# Side-chain replacements in a minibinder against CheW

The target is the CheW protein of Synechococcus elongatus: MADPISTEPQSQGDPYLAFQVSKGEIFAFAATSVREVILQPADSITPMPNVAKQVLGMFNLRGRVIWVGDLAQLLGLPSQFRSDRPEVPLLAIEHGNVLMAVMIDQLGGMVWLNRQELQPISGPAKLQTFCRGERPATETGRAIRVLDPTVILNPQHWSL

The starting design is a helical minibinder of 78 residues: MKKEKKKEKRKLKREKKIVEMLKQLLKDPVDSEWNLFMLKGFMHGSPEFRKIKKKNKEARELKEEIEKLFEKLEKKKK

Here is the predicted structure of the unmutated complex.
Amino acid sequence: MADPISTEPQSQGDPYLAFQVSKGEIFAFAATSVREVILQPADSITPMPNVAKQVLGMFNLRGRVIWVGDLAQLLGLPSQFRSDRPEVPLLAIEHGNVLMAVMIDQLGGMVWLNRQELQPISGPAKLQTFCRGERPATETGRAIRVLDPTVILNPQHWSL
Amino acid sequence: MKKEKKKEKRKLKREKKIVEMLKQLLKDPVDSEWNLFMLKGFMHGSPEFRKIKKKNKEARELKEEIEKLFEKLEKKKK
Repeated sequence: MADPISTEPQSQGDPYLAFQVSKGEIFAFAATSVREVILQPADSITPMPNVAKQVLGMFNLRGRVIWVGDLAQLLGLPSQFRSDRPEVPLLAIEHGNVLMAVMIDQLGGMVWLNRQELQPISGPAKLQTFCRGERPATETGRAIRVLDPTVILNPQHWSL
Repeated sequence: MKKEKKKEKRKLKREKKIVEMLKQLLKDPVDSEWNLFMLKGFMHGSPEFRKIKKKNKEARELKEEIEKLFEKLEKKKK
């Protein structure tokens, strides 16, 4: 029988990286989809002409150039991007052979979620498009919306 | 007149940075159908890129290189 008081979070699911988008909206990716967390000056991102507005530009990650998207704009939320920010947090998201960075507002922490217990997403249709589901709000925490990296990394959502 | 020269210098610097980033992007391994898809709008409709091509031989060469990559991808599908 399990100990009724446990000081260790044990594997009741898989690890997810939680973070804030647009000052208070909490989202997560499965940790296996996040290749790394990057802090960059905003001016290290090179804007590209004639791209969708949610595309911030490109930057050089240790000799590899990758595209940078504004996750808030993609999700229909207010953007926090300014070109003069000394730091913007980026997540390098990978699925298959595709690697892209997305800008977030603030990194949270690791959470353990059971994929089978995720509930249908509440909110606008755009959020439903990009999310697998949500862990509902609790008495001590806000809802966490779990993003689907295969949908996020579909280039049609970043094109004109 | 001073303002116009400063503005033109910053514009030229940005244009060179764009070309530099595109050259680095194309050195990436070919798993980047994603990258080529993102470049379609840049290649086909960018007034800024047309201006860069007029000023910059590297940009003209880069356009030809990207077109060759698109041709390779279409042949692979056959």

The site is largely hydrophobic. The binder's first helix lies against the target's Thr46, Met48, Met58, Phe59 and Val65. Its second helix runs from target Val98, Met100, Pro155 and Trp158 across Trp67 to the loop bearing Pro49 and Asn50.

All structures and effects here come from prediction rather than measurement, and real binding may differ. Each trial alters the working design, meaning the best so far.

## Leu22Phe and Gly45Arg

Q: Binder Leu22 packs against target Met48 and Met58, while Gly45 grazes target Asn50. What happens with phenylalanine and arginine in their places?

A: The pair is predicted to impair binding and is dropped. Phe22 keeps both methionines, and Arg45 meets target Leu160, hydrogen bonding to its backbone. However, binder Gly41 and Ser46 lose target Asn50, which may outweigh that gain.

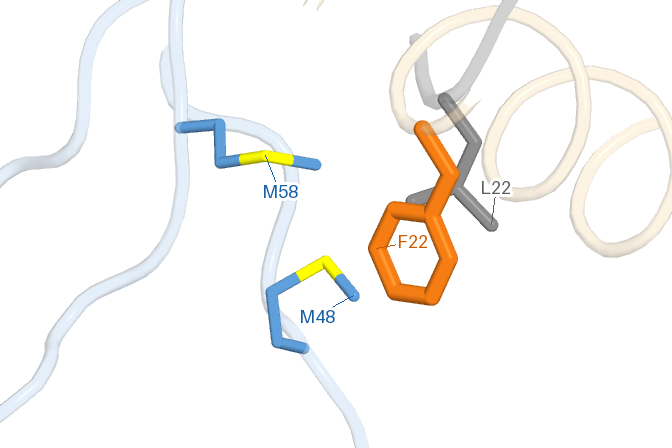
Leu22Phe beside target Met48 and Met58, with the old side chain gray, the new one orange and target residues blue. Only one of the repeated predictions is pictured each time, with dashes for its possible hydrogen bonds; the text counts only contacts that most of the models share.

## Lys17Ser and Trp34Tyr

Q: Binder Lys17 brushes target Thr46, and Trp34 lies among target Val98, Met100, Leu153, Pro155 and Trp158. How do serine and tyrosine fare?

A: They are predicted to impair binding, so neither stays. No reliable pose emerges. A smaller, more polar ring may fill the hydrophobic patch poorly, though the serine could also matter.

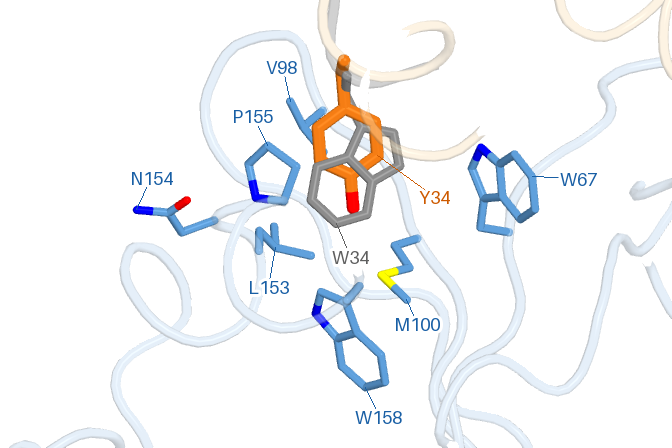
Trp34Tyr among target residues including Trp67, Val98, Met100, Pro155 and Trp158.

## Met21Leu and Gly45Ala

Q: Binder Met21 touches target Thr46, Met58, Phe59 and Val65, and Gly45 skims target Asn50. What do leucine and alanine do here?

A: Impaired binding is predicted, and the working design stands. The binder's placement becomes uncertain. Branched leucine may fit less well than flexible methionine, or alanine may crowd the target loop.

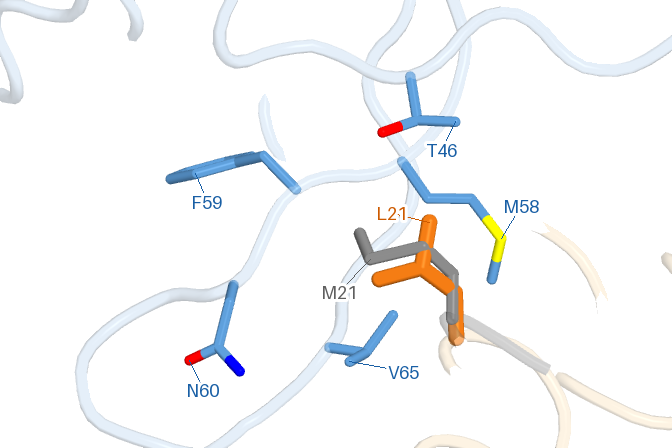
Met21Leu with target Thr46, Met58, Phe59, Asn60 and Val65.

## Phe70Tyr

Q: Phe70, in the binder's fourth helix, makes no lasting contact with the target. Does adding a hydroxyl matter?

A: Predicted binding is essentially unchanged, and phenylalanine stays. Tyr70 also lies off the interface, which probably explains the indifference.

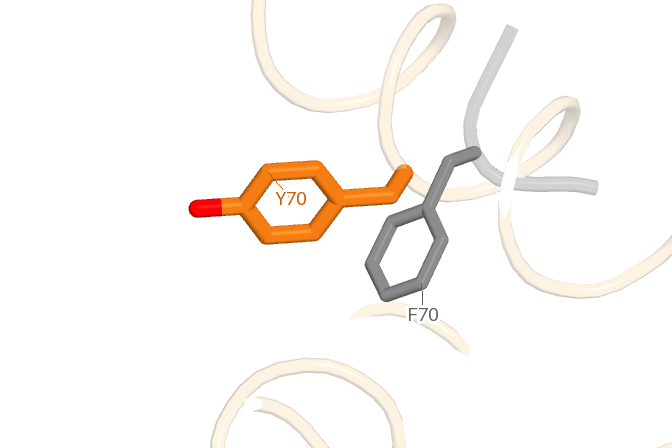
Phe70Tyr, with no target residue near enough to draw.

## Val30Gly and Ile52Met

Q: Neither Val30, in the binder's first loop, nor Ile52, in its third helix, steadily touches the target. What follows from glycine and methionine?

A: Together they are predicted to improve binding, and both enter the working design. The Gly30 backbone hydrogen bonds to target Asn97, while Met52 stays off the interface. Binder Phe42 gains a backbone-to-backbone hydrogen bond with target Asn50, and Ser46 reaches target Pro49. Glycine's freedom may let the loop settle closer, but neither replacement is tested alone.

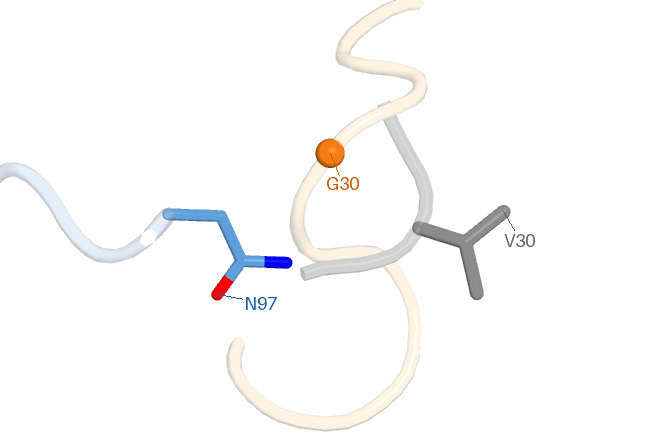
Val30Gly near target Asn97, with the old binder laid onto the new pose.

## Leu39Met and Gly41Pro

Q: In the second helix, binder Leu39 rests on target Trp67, and the Gly41 backbone hydrogen bonds to target Asn50. What comes of methionine and proline?

A: This combination is predicted to impair binding and is set aside. Met39 keeps Trp67, but Pro41 only grazes target Asn50 and Leu160. Binder Phe42 loses its bond to Asn50, and Ser46 leaves target Pro49. Proline lacks an amide hydrogen and may distort the helix.

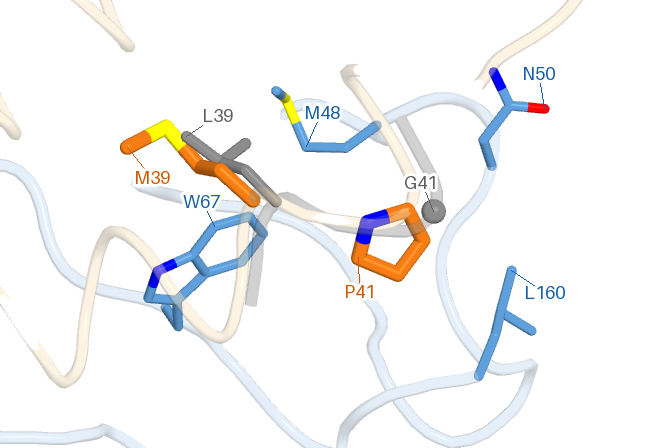
Gly41Pro and Leu39Met with target Met48, Asn50, Trp67 and Leu160.

## Leu25Tyr and Asp31Asn

Q: Binder Leu25 packs against target Val65 and Trp67, and Asp31 against target Val98. How does the interface take tyrosine and asparagine?

A: The replacements are predicted to impair binding severely, and both are discarded. Tyr25 trades Trp67 for target Met58, and Asn31 has no steady partner. Binder Trp34 gains target Trp158, but Phe37 loses target Ser159 and Phe42 its bond to target Asn50. The bulky ring may shift the helices, although the lost charge could contribute.

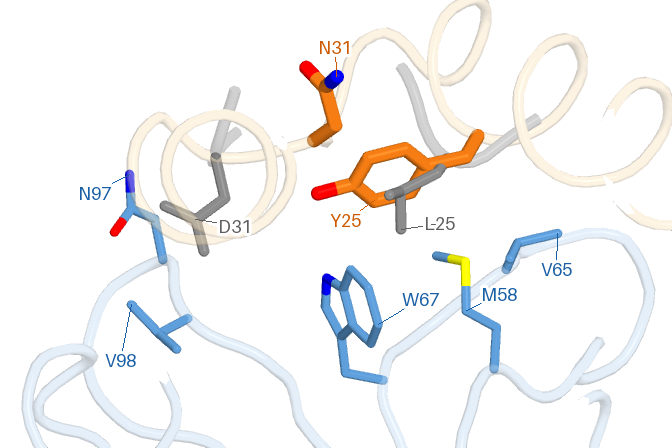
Leu25Tyr and Asp31Asn with target Met58, Val65, Trp67, Asn97 and Val98.

## Lys57Pro

Q: Lys57, in the binder's fourth helix, has no steady target partner. What does proline do there?

A: It is predicted to leave binding about the same and is not adopted. Pro57 also stays clear of the target, though binder Ser46 loses target Pro49. Distance from the interface may make proline tolerable.

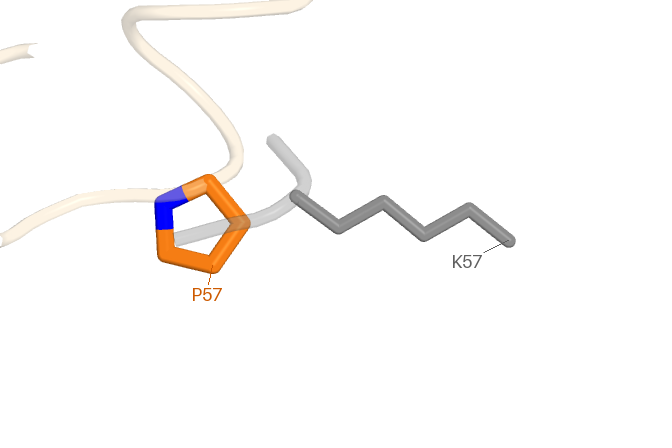
Lys57Pro, with no target residue close enough to show.

## Glu48Met

Q: Glu48, in the binder's third helix, leans on target Pro49. What if it becomes methionine?

A: The replacement is predicted to improve binding and is carried forward. The new methionine has no steady target contact, so contacts do not explain the gain. Removing a charge beside a nonpolar part of the target may help.

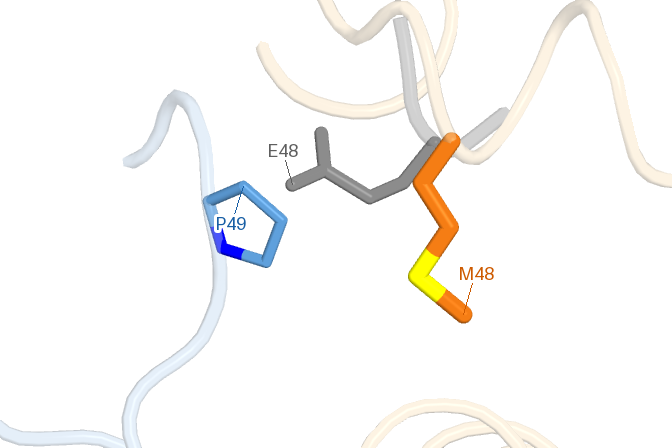
Binder Glu48Met beside target Pro49.

## Asp31Asn and Met38Leu

Q: Binder Asp31 now touches target Asn97 and Val98, while Met38 lies against target Val55, Trp67 and Trp158. What do asparagine and leucine bring?

A: The prediction is impaired binding, and neither is kept. Asn31 hydrogen bonds to the backbone of target Leu99, and Leu38 exchanges Trp158 for target Val51. Binder Leu25 gains target Met58. Binder Phe42 moves from target Pro49 to Val51 and, like Ser46, loses target Asn50. That looser hold on the loop may be the cost.

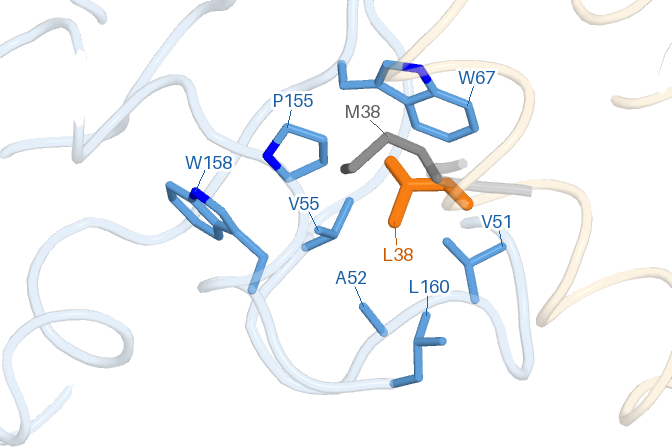
Met38Leu among target residues including Val51, Val55, Trp67 and Trp158.

## Met21Tyr

Q: Binder Met21 sits against target Thr46, Met58, Phe59 and Val65. How does an aromatic ring compare?

A: Tyrosine is predicted to impair binding, so methionine remains. Tyr21 keeps those partners and adds target Asn60, while binder Lys17 reaches Thr46. Yet binder Leu22 loses target Met48 and Met58, and Leu25 loses Val65. The rigid ring probably props its neighbors off the surface.

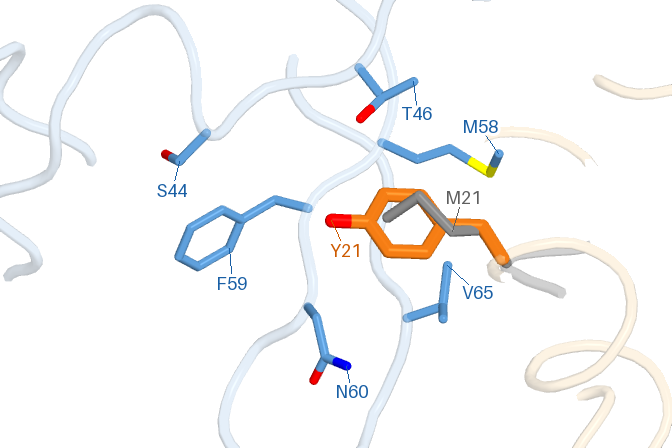
Met21Tyr with target residues including Thr46, Met58, Phe59, Asn60 and Val65.

## Leu22Tyr

Q: Binder Leu22 contacts target Met48 and Met58. What is the effect of tyrosine here?

A: It is predicted to impair binding greatly, and leucine stays. Tyr22 adds target Trp67, while binder Lys17 and Ile18 gain target Thr46 and Pro49, respectively. But binder Leu39 loses Trp67, and Phe42 loses target Met48 and its bond to target Asn50. The ring seems to displace the second helix.

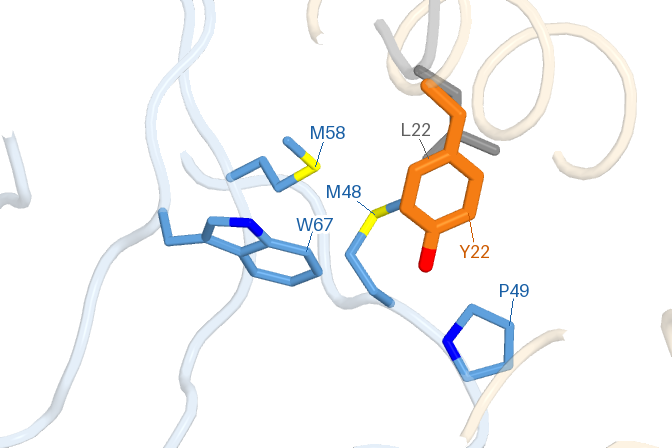
Leu22Tyr with target Met48, Pro49, Met58 and Trp67.

## Phe37Lys and Ser46Phe

Q: Binder Phe37 rests on target Pro155, and Ser46 on target Asn50. Where do lysine and phenylalanine lead?

A: They are predicted to impair binding and go no further. Lys37 still touches Pro155, but Phe46 makes no steady contact. Losing Asn50, or placing a charge beside proline's nonpolar ring, could be responsible.

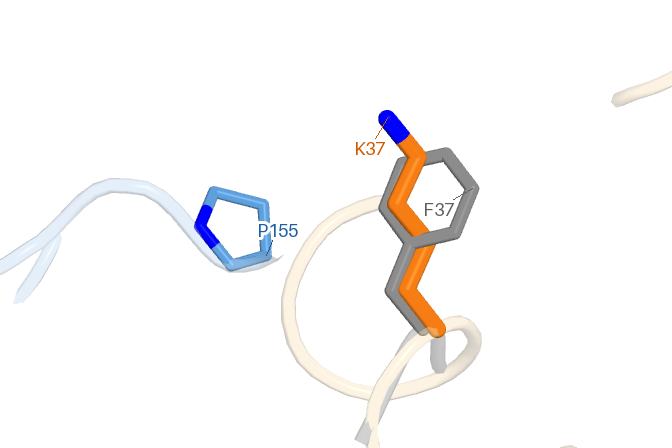
Phe37Lys beside target Pro155.

## Phe37Ile and Leu39Met

Q: Binder Phe37 meets target Pro155, and Leu39 meets target Trp67. What about isoleucine and methionine?

A: Improved binding is predicted, and both join the working design. Each keeps its partner, so the contacts offer no clear explanation. Isoleucine may fit Pro155 more compactly, or flexible methionine may settle better on the tryptophan ring; the credit cannot be divided.

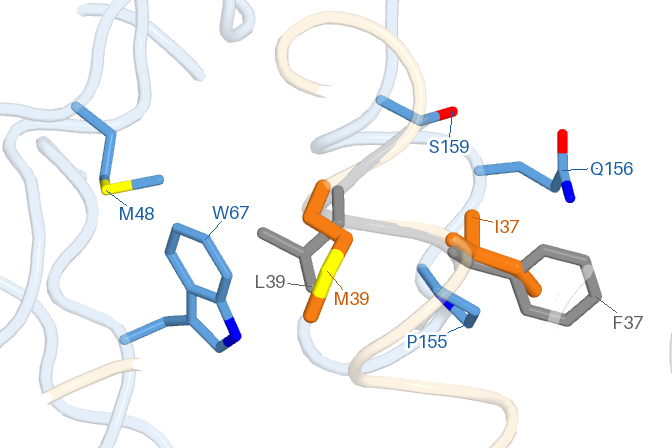
Phe37Ile and Leu39Met with target residues including Trp67 and Pro155.

## Met38Thr and Phe42Asn

Q: Binder Met38 touches target Trp67 and Trp158. Binder Phe42 covers target Met48 and Pro49, and its backbone bonds to that of target Asn50. How do threonine and asparagine perform?

A: They are predicted to impair binding sharply and are rejected. No dependable pose is found. Smaller, polar side chains probably leave this hydrophobic surface poorly covered.

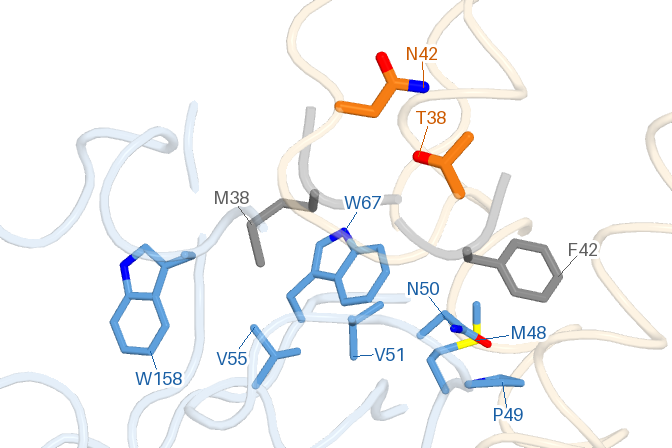
Met38Thr and Phe42Asn, laid onto the earlier design's pose, with target residues including Met48, Pro49, Asn50, Trp67 and Trp158.

## Asp31Asn and Ser46Gly

Q: Binder Asp31 lies against target Val98, and Ser46 against target Asn50. What results from asparagine and glycine?

A: The pair is predicted to impair binding substantially, leaving the working design as it is. Asn31 again bonds to the backbone of target Leu99, binder Leu25 gains target Met58, and binder Met48 reaches target Pro49. However, Gly46 only brushes Asn50, and binder Gly45 loses its backbone bond to that residue. A slacker loop is one possible cause.

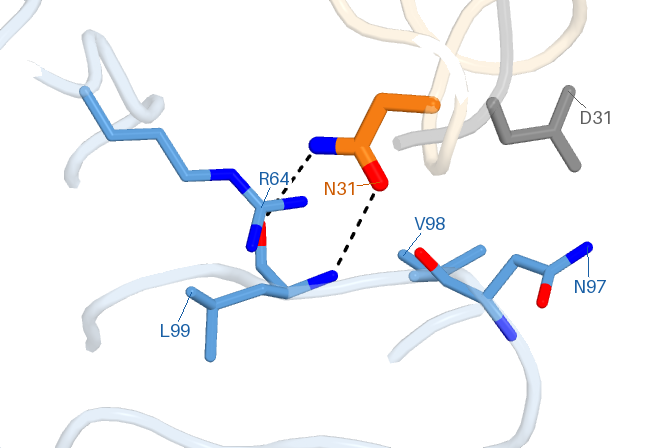
Asp31Asn with target Arg64, Asn97, Val98 and Leu99.

## Gly41Pro

Q: Binder Gly41 now only skims target Asn50 and Leu160. What does proline do on its own?

A: Proline is predicted to impair binding heavily, so glycine is retained. Pro41 packs against Leu160 and its backbone bonds to Asn50, while binder Asp28 bonds to the backbone of target Val65. These gains do not explain the result. Strain within the helix is plausible, and would also fit the earlier trial containing Pro41.

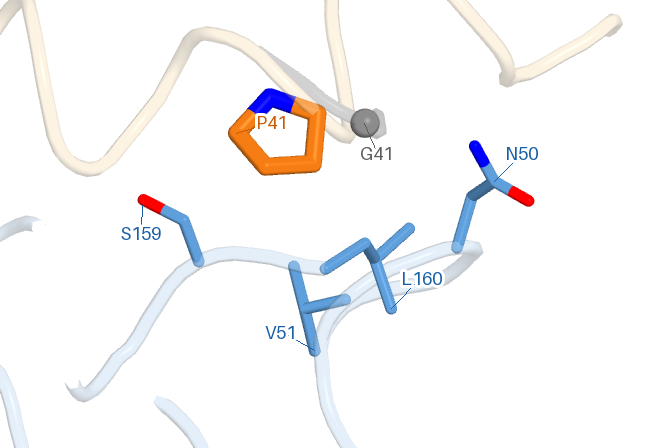
Gly41Pro with target Asn50, Val51, Ser159 and Leu160.

## Trp34Met and Met38Leu

Q: Binder Trp34 spans target Trp67, Val98, Met100 and Pro155, and Met38 touches target Trp67 and Trp158. What happens with methionine and leucine, respectively?

A: Together they are predicted to impair binding by a wide margin, and neither is taken up. Leu38 keeps both tryptophans. Met34 retains Pro155 and reaches target Leu153 and Trp158, but gives up Trp67, Val98 and Met100. Binder Gly41 gains a backbone bond to target Asn50, while Ser46 loses that partner. A slender chain probably cannot replace tryptophan's broad face, though Leu38 may share responsibility.

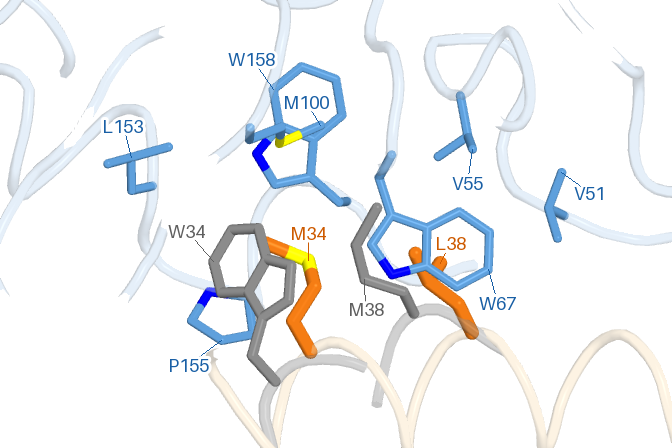
Trp34Met and Met38Leu with target residues including Trp67, Met100, Leu153, Pro155 and Trp158.

## What this target wants from a binder

The best design carries Val30Gly, Phe37Ile, Leu39Met, Glu48Met and Ile52Met. It is predicted to bind far better than the start, with a confidently modelled interface.

Its sequence is: MKKEKKKEKRKLKREKKIVEMLKQLLKDPGDSEWNLIMMKGFMHGSPMFRKMKKKNKEARELKEEIEKLFEKLEKKKK

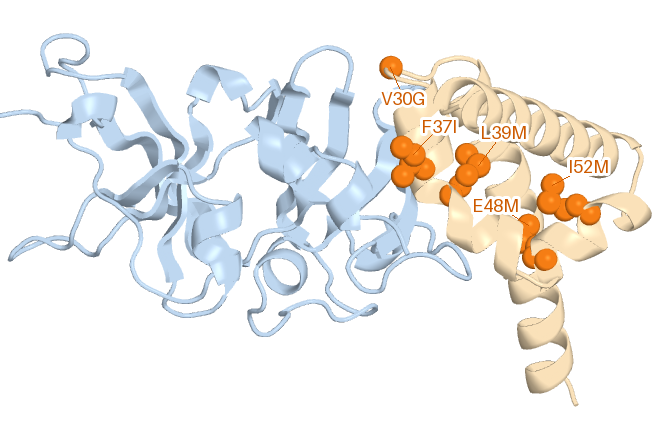
The final complex, with the target pale blue, the binder pale orange and side chains that differ from the start as orange spheres.

On the binder's first helix, the predictions favor nonaromatic hydrophobic side chains: Ile18, Met21, Leu22 and Leu25 over target Met48, Met58 and Val65. On the second, they favor large rings at binder Trp34 and Phe42, with Ile37 against target Pro155 and Met38 and Met39 against target Trp67. Many of these preferences rest on paired replacements.

Polar contacts border this core. Binder Gln24 hydrogen bonds to the backbone of target Gly63, and binder Asn35 to target Trp67. The binder's Phe42 and Gly45 backbones and Ser46 hold target Asn50. The predictions also favor methionine over glutamate at binder position 48, and Gly30 together with Met52. Asp31 seems worth keeping, since every pair containing Asn31 fares worse.

They argue against tyrosine at binder positions 21 and 22, proline at 41 and, less certainly, a ring at 25 or smaller side chains at 34, 38 and 42. Above all, they favor contacts that leave neighboring residues seated on the target.